# Editing an antibody Fv against a RimJ/RimL family N-acetyltransferase

The target is a RimJ/RimL family protein N-acetyltransferase from Micrococcales.

Target sequence: MTVTLVRLDLAGPDREALVALLSENAWPFHVDPRPTRRQAEEAVDAGAWGDEDHAAYWIDDDAHGRVGVVRLEDLTDPTPLFDLRVAEPFRGRGLGAEILTSLTRLVFETMPAVDRLEGQTREDNLPMLRTFRRAGWVKEAHYRRGWPVEGGEPLASVAYAILRQDWEDGTVTPVPWED

Starting Fv, numbered sequentially along each chain: VH: DVQLQESGPSLVKPSQTLSLTCSVTGDSLSSFDWSWIRKFPGNRLEYMGYVINEEYRRYNPSLKSRISITRDTSKNQYYLDLNSVTTEDTATYYCANDDLDYWGQGTLVTVSA VL: DIVLTQSPATLSVTPGNSVSLSCRASQSVNGFLHWYQQKSHESPRLLIKYATTRESGIPSRFRGRGRGTRFRLSINSVETEDFGMYFCQQDEEEPLTFGGGTKLEIK

Predicted starting complex, target first:
């Protein structure tokens, strides 16, 4: 395993490190693609990166060091969502599938009440859609015009999920779209 | 720059296991998922499968009972094992990354009695 | 499996002329269609990813278009180094598949 997920300690130096990461990178496929430092501080202080419903983890790679952060949301629900942010220098290096498989293992091994893990992305984020498929995630929704775009027409949000049973069995159970 | 090099036997007898190694230089195995592709006589390309890590591998269904793809991050190498080969497995075998933008030079493997 | 049908199988052209190569998918691959060049004694080389995006270092005379089931690769003003095989490849659905190829040769 070459990727390690390290829980953030927001009462310590990780608060400043996270604020810097969020505000010093562009996030072209996120709803807020260029958060200011103040916006990042306000989100962290409001618990968006750590409370009963949110947990954030540094993504540390043996070869590249700290490449980004992943946040789990809706932790009190059987289906958490995740938010993945890879810093600009480390994008396009094929890390996404390793990160997803590591995150899936973390969640299913440490959170026994969770039956499925979900991620959403904008319909035009083709590399991320491919990453989901390669990591064994299955497309479950297409939300027409569900993703606001600053200065443009809304795009669709696309949802992928992985099931605990499929992870345990090494299977990919298809969605029964036909009624 | 990332470079890939296939190595292994050029001749394998029917019913044996074909075993190939891909050596990766210029980057870590953690940077990509790693694939095997083969090209048959007549220019037909077949995607064989890939490995993400020790826990996750995906194979072409046409091969899944015969194929194994594994990696060794300490050697920066990944491997193909193809069991029970026949003359129809004669092909040039390529290793490649997940985006299929880095390829090895290819190694011709002939399956012949 | 998604079948990719490339046409023509062989295309003969005088250098300086422009050509267009076709790839048709048996079902929609959305934008998950990629183009490769393979010259004699070389490995495949990625030209176009996601139907329209040129890979770094690929000359601007190569252009990809299409979405869904119909895709084209255009080469404006073919140069002598452009002769060889061209393959399309899809990764919308596993297993990943390749087209049968178009051979571009000197007329």
């Amino acid at each position: 395993m070459t990727v390690t997920l390290v829980r953030l300690d927001l009462a310590g130096p990780d608060r400043e490190a996270l604020v810097a990461l969020l505000s010093e990178n562009a996030w072209p496929f996120h709803v807020d693609p260029r958060p200011t430092r103040r916006q990042a501080e306000e989100a962290v202080d409001a618990g968006a990166w750590g409370d009963e419903d949110h947990a954030a983890y540094w993504i540390d790679d043996d070869a590249h060091g700290r490449v980004g952060v992943v946040r789990l949301e809706d932790l009190t629900d059987p289906t958490p969502l995740f938010d993945l942010r890879v810093a600009e220098p480390f994008r396009g290096r094929g890390l996404g599938a390793e990160i997803l498989t590591s995150l899936t293992r973390l969640v299913f091994e440490t959170m026994p009440a969770v039956d499925r893990l979900e991620g959403q992305t904008r319909e035009d984020n083709l590399p991320m859609l491919r990453t989901f498929r390669r990591a064994g995630w299955v497309k479950e929704a297409h939300y027409r015009r569900g993703w606001p775009v600053e200065g443009g027409e809304p795009l669709a949000s696309v949802a992928y999920a992985i099931l605990r049973q499929d992870w345990e069995d090494g299977t990919v159970t298809p969605v029964p779209w036909e009624d | 720059d990332v470079q890939l090099q296939e190595s292994g036997p050029s001749l394998v007898k029917p019913s044996q296991t074909l075993s190939l190694t891909c050596s990766v230089t210029g980057d870590s195995l953690s940077s990509f998922d790693w694939s095997w592709i083969r090209k048959f006589p007549g220019n037909r390309l077949e995607y064989m499968g890939y490995v993400i890590n020790e826990e996750y591998r995906r194979y072409n269904p046409s091969l899944k009972s015969r194929i194994s793809i594994t990696r060794d991050t300490s050697k920066n190498q990944y491997y193909l094992d193809l069991n029970s080969v026949t003359t129809e497995d004669t092909a040039t075998y390529y290793c490649a990354n997940d985006d299929l933008d880095y390829w090895g030079q290819g190694t011709l493997v002939t399956v012949s009695a | 499996d998604i079948v990719l049908t490339q046409s023509p199988a062989t295309l003969s052209v005088t250098p300086g002329n422009s050509v267009s190569l076709s790839c048709r998918a048996s079902q929609s691959v959305n934008g998950f269609l990629h183009w490769y060049q393979q010259k004699s004694h070389e490995s495949p080389r990625l030209l176009i990813k996601y139907a329209t995006t040129r890979e770094s270092g690929i000359p601007s005379r190569f252009r990809g278009r299409g979405r869904g089931t119909r895709f084209r690769l255009s080469i404006n003003s073919v140069e002598t180094e452009d002769f060889g095989m061209y393959f399309c490849q899809q990764d919308e659905e596993e297993p990943l598949t390749f087209g049968g190829g178009t051979k571009l040769e000197i007329k």

All structures and outcomes here are model predictions, untested by experiment.

1. Can you tell me whether heavy-chain Glu55→Gln and light-chain Asp91→Asn leave binding better or worse than in the starting design, our first parent? Far worse, by prediction. In the parent, Glu55 forms a salt bridge with target Arg105, and Asp91 with target Arg130. The amides keep roughly the same shapes without the charge, and the variant cannot be placed reliably on the target. Lost attraction is a plausible cause, but we cannot say at which position. The parent stays.

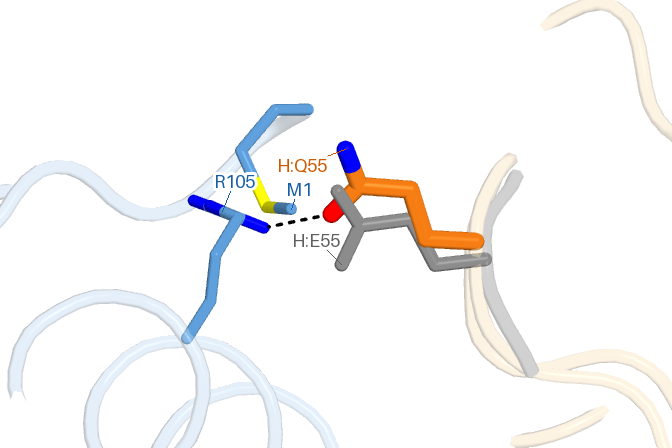
Heavy-chain Glu55→Gln beside target Met1 and Arg105, with the old side chain gray, the new one orange and target residues blue. The close-ups each come from a single predicted structure, whose polar contacts are dashed; the text counts only contacts that most of the models share.

2. What would you say heavy-chain Glu55→Phe and light-chain Glu92→Leu do to the interaction? They are predicted to tighten it. Phe55 gives up the salt bridge but still lies against target Arg105 and now reaches target Met1. Leu92 loses its salt bridge to target Arg133 while keeping the backbone hydrogen bond, and light-chain Asp91 gains a backbone hydrogen bond to that arginine. Arginine offers a hydrocarbon stalk as well as a charge, so nonpolar contact may repay what is lost. Both edits enter the parent.

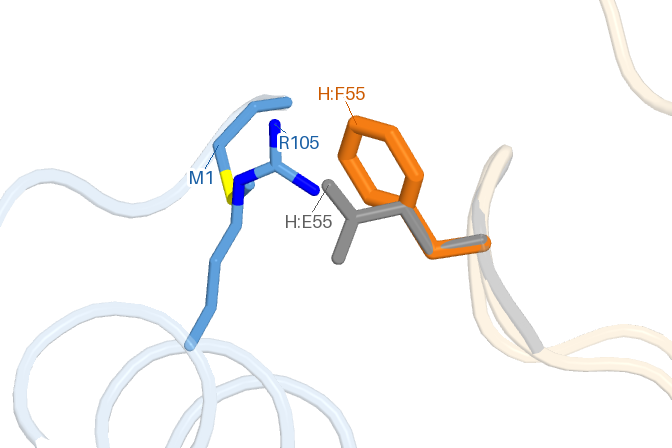
Heavy-chain Glu55→Phe beside target Met1 and Arg105.

3. If you tried heavy-chain Ile52→Arg with light-chain Leu92→Tyr, what would you anticipate? The prediction is a steep decline in binding. Ile52 rests on Ala97, Glu98 and Thr101 of a target helix, while Leu92 holds target Arg133 through its backbone. No dependable binding arrangement emerges for the variant. A long, charged arginine may fit poorly where compact isoleucine sat, even with a glutamate nearby, though the tyrosine could also contribute. We keep neither edit.

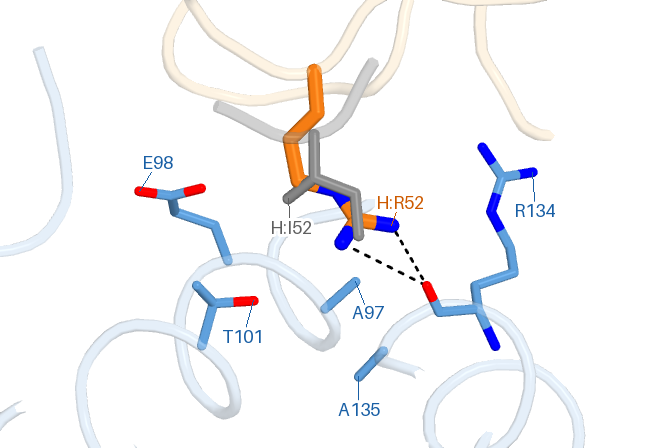
Heavy-chain Ile52→Arg with target Ala97, Glu98, Thr101, Arg134 and Ala135.

4. How would you describe the impact of heavy-chain Tyr56→Phe and light-chain Gly31→Leu on binding? Positive, the model predicts. Without its hydroxyl, the ring at 56 loses a hydrogen bond to the backbone of target Gly136, but it stays against target Thr101, Ala135 and Gly136 and adds Arg134. Leu31 settles against target Leu126, which glycine only grazed. Elsewhere, heavy-chain Arg58 gains a hydrogen bond to the backbone of target Arg133, and heavy-chain Asp27 loses its bonds to target His64 and Arg93. Fuller nonpolar packing seems to outweigh the losses, and this becomes the parent.

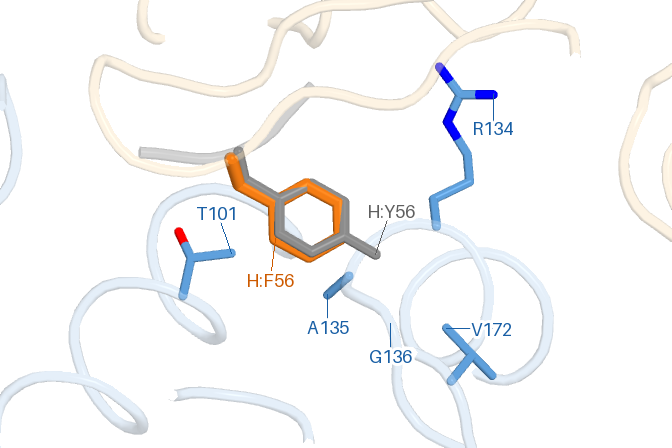
Heavy-chain Tyr56→Phe with target Thr101, Arg134, Ala135 and Gly136.

5. Assuming a variant with heavy-chain Asp27→Ser and Tyr50→Trp were built, would it beat the parent? Probably not; its predicted binding falls far short. Asp27 now only brushes target His64, whereas Tyr50 lies against target Arg134 and hydrogen-bonds to its backbone. Serine removes a charge, and tryptophan replaces the phenol with a larger ring system. With no trustworthy structure for the variant, the contacts do not explain so large a drop. The parent stands.

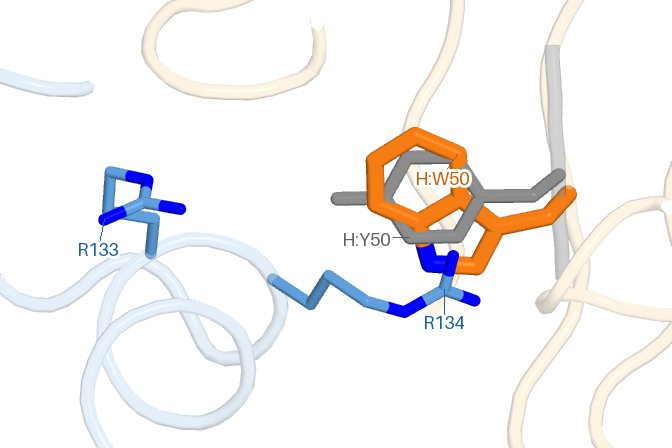
Heavy-chain Tyr50→Trp beside target Arg133 and Arg134.

6. Would heavy-chain Ser31→Thr and Asp33→Arg hurt the antibody's grip? Yes, they are expected to weaken it greatly. In the parent's CDR-H1 loop, Ser31 hydrogen-bonds to target His64 and Asp33 forms a salt bridge with target Arg134. The variant's placement is uncertain, but arginine at 33 would bring positive charge toward that target arginine, so repulsion is a reasonable suspicion. Threonine's extra methyl might also crowd its site. Both edits are dropped.

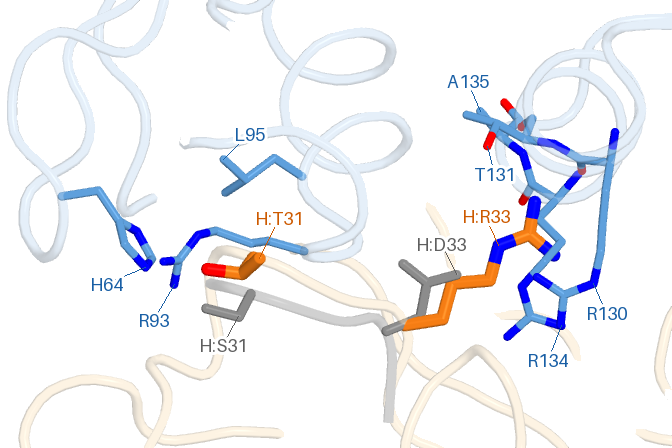
Heavy-chain Ser31→Thr and Asp33→Arg, laid onto the parent's pose, near target His64, Arg93, Arg130 and Arg134.

7. Do heavy-chain Tyr50→Glu and Phe56→Trp leave binding better or worse than the parent's? Much worse, as computed, with no convincing complex. Both original rings touch target Arg134, and Phe56 also covers target Thr101, Ala135 and Gly136. Glutamate may look like a natural partner for arginine, but it cannot supply tyrosine's broad face, and tryptophan may be too large at 56. Either could be responsible, and we keep the parent.

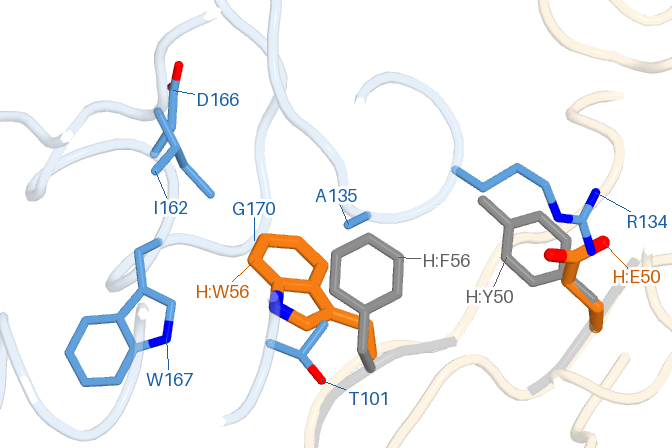
Heavy-chain Tyr50→Glu and Phe56→Trp, laid onto the parent's pose, with target residues including Thr101, Arg134 and Ala135.

8. What do heavy-chain Ser30→Asp and Phe56→Ser do to the interaction? They loosen it sharply in the model, which finds no reliable way to seat the variant. Ser30 touches target Thr2 and hydrogen-bonds to target Asp61, so aspartate here would face another negative charge. Serine at 56, meanwhile, removes the ring spanning target Thr101 and Arg134 through Gly136. Repulsion and lost packing are both credible causes. Neither edit goes forward.

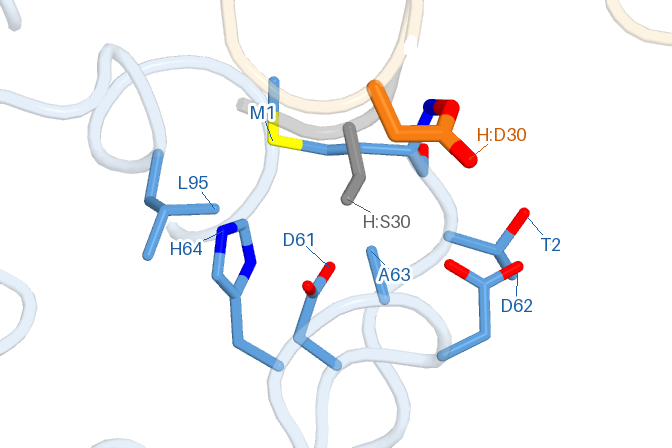
Heavy-chain Ser30→Asp near target Thr2, Asp61, Asp62 and His64.

9. What would you anticipate from heavy-chain Ser28→Asp with Arg58→Thr? A large decline in predicted binding. Ser28 hardly reaches target Ala63, and Asp28 gains a salt bridge with target Arg93. But Thr58 loses the hydrogen bond to the backbone of target Arg133. Heavy-chain Ser30 also lets go of target Thr2 and Asp61, and heavy-chain Ser31 loses its bond to target His64. The new salt bridge apparently cannot pay for these losses, so the parent is unchanged.

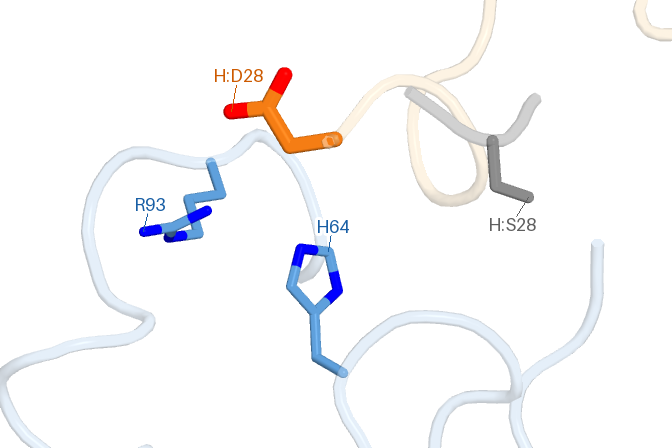
Heavy-chain Ser28→Asp near target His64 and Arg93, with the parent laid onto the variant's pose.

10. How would you describe the impact of heavy-chain Ser28→Tyr and Tyr50→Trp? Negligible, most likely, as computed binding is about equal. Tyr28 reaches target Met1. Trp50 loses the hydrogen bond to the backbone of target Arg134 but leans on that residue and target Ala97. Heavy-chain Asp98 gains salt bridges with target Arg130 and Arg134, and light-chain Tyr50 meets that same Arg130. In exchange, heavy-chain Ser30 leaves target Thr2, Ser31 loses its bond to target His64, and Asp33 its bridge to target Arg134. Gains and losses seem to cancel, so tryptophan at 50 can be accommodated in some company. The parent remains.

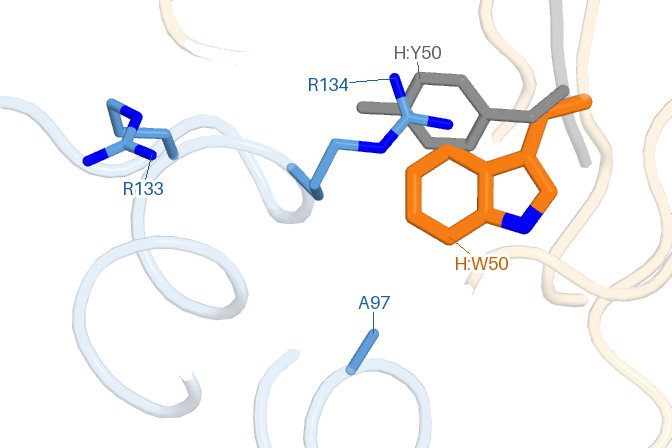
Heavy-chain Tyr50→Trp with target Ala97, Arg133 and Arg134.

11. If a variant with heavy-chain Leu29→Ile and Asp33→Pro were built, would it beat the parent? Most likely yes; it is predicted to bind better. Position 29 makes no lasting target contact before or after. Pro33 trades the salt bridge with target Arg134 for contact with target Ala97. Heavy-chain Asp98 now pairs with target Arg130 and Arg134, and heavy-chain Ser31 gains a backbone-to-backbone hydrogen bond with target Leu95. Proline's rigidity and isoleucine's branching may shape CDR-H1 favorably while CDR-H3 supplies the charge, though we cannot divide the credit. Both edits join the parent.

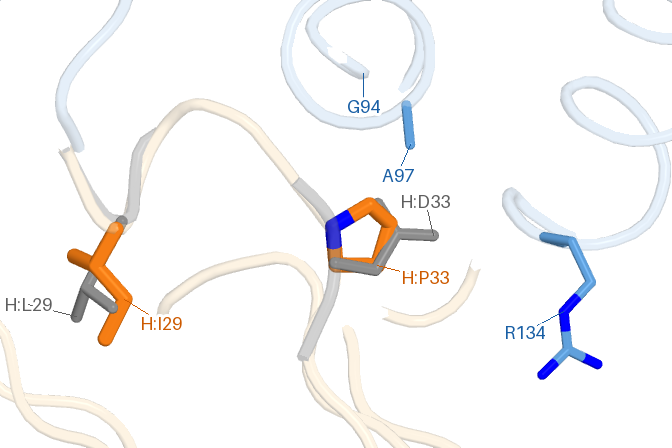
Heavy-chain Leu29→Ile and Asp33→Pro with target Gly94, Ala97 and Arg134.

12. Would heavy-chain Ser30→Glu with Tyr50→Trp hurt the grip on the target? Yes, modelled binding weakens greatly, and the variant has no well-defined placement. In the parent, Ser30 touches target Thr2, and Tyr50 still holds target Arg134 by packing and a hydrogen bond. Since tryptophan was tolerated in trial 10, suspicion leans toward the acid near target Asp61, as in trial 8. Yet tryptophan also featured in the decline of trial 5, so we cannot clear it. We discard both edits.

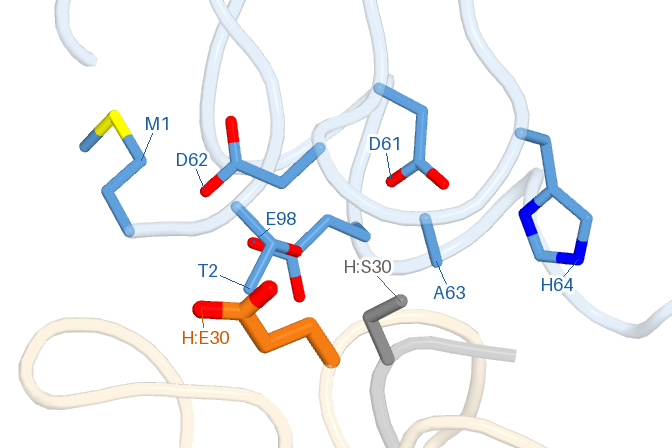
Heavy-chain Ser30→Glu, laid onto the parent's pose, near target Thr2, Asp61, Asp62 and Glu98.

13. Can you tell me whether heavy-chain Ile52→Asn and light-chain Glu94→Tyr leave binding better or worse? Far worse, according to the prediction. Ile52 nestles against target Ala97, Thr101 and Ala135, whereas polar Asn52 merely skims target Arg134. Tyr94 replaces a salt bridge to that arginine with a hydrogen bond. The antibody shifts: heavy-chain Asp98 and Asp99 gain contact with target Arg134 and Arg130, respectively, while CDR-H1 loses contacts with target Thr2, Arg93 and Leu95. The original residues may help fix the binding orientation, and the parent keeps both.

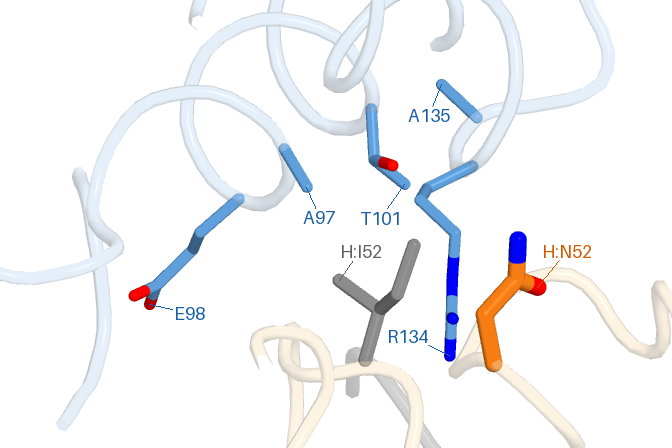
Heavy-chain Ile52→Asn with target Ala97, Glu98, Thr101, Arg134 and Ala135.

14. What would you say heavy-chain Phe32→Met and light-chain Asp91→Gly do to the interaction? They are predicted to loosen it severely, leaving no credible bound structure. Phe32 lies over target Arg93 and Gly94, where flexible methionine may be a poor substitute for a flat ring. Glycine removes the side chain that presses on target Arg130 and pairs with its charge. Trial 1 also removed this acid and fared badly, which suggests it matters, although neither trial isolates it. The parent is retained.

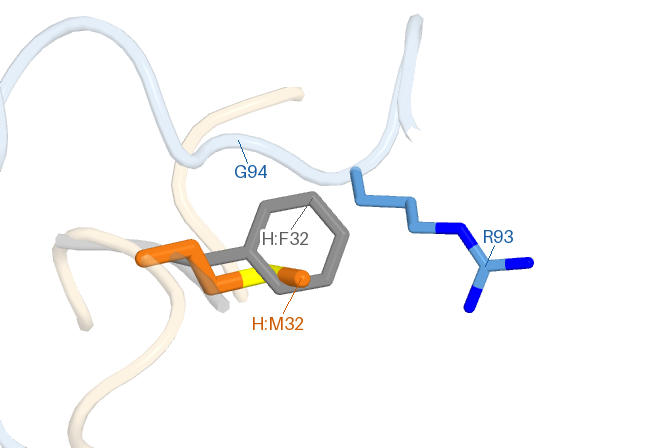
Heavy-chain Phe32→Met beside target Arg93 and Gly94.

The best design comes from trial 11 and is predicted to bind far better than the start, with a confidently modelled interface. It carries heavy-chain Leu29→Ile, Asp33→Pro, Glu55→Phe and Tyr56→Phe, plus light-chain Gly31→Leu and Glu92→Leu.

Final sequence: VH: DVQLQESGPSLVKPSQTLSLTCSVTGDSISSFPWSWIRKFPGNRLEYMGYVINEFFRRYNPSLKSRISITRDTSKNQYYLDLNSVTTEDTATYYCANDDLDYWGQGTLVTVSA VL: DIVLTQSPATLSVTPGNSVSLSCRASQSVNLFLHWYQQKSHESPRLLIKYATTRESGIPSRFRGRGRGTRFRLSINSVETEDFGMYFCQQDLEEPLTFGGGTKLEIK

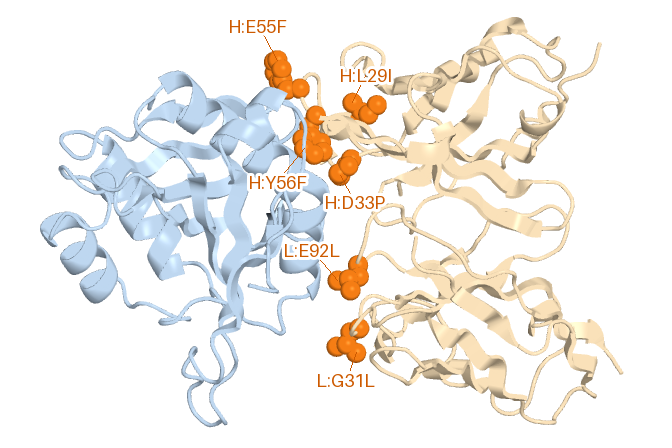
The whole final complex, with the target pale blue, the antibody pale orange and side chains that differ from the start as orange spheres.

So what does this target want? The predictions favor acids facing target Arg130 and Arg134, supplied by heavy-chain Asp98 and Asp99 and light-chain Asp91 and Glu94. Around them, they favor nonpolar packing: compact heavy-chain Pro33 and Ile52 at target Ala97, light-chain Leu31 and Leu92 at target Leu126 and Arg133, and aromatic rings at heavy-chain 32, 50, 55 and 56 against target Arg93, Arg134, Arg105 and Thr101, respectively. Heavy-chain 30 and 31 seem best left as small serines.

Because the edits came in pairs, the cautions are inferences. The predictions argue against acids at heavy-chain 30, arginine at heavy-chain 33, polar or charged replacements for heavy-chain Ile52, large size changes at heavy-chain 56, and removing the charge of light-chain Asp91.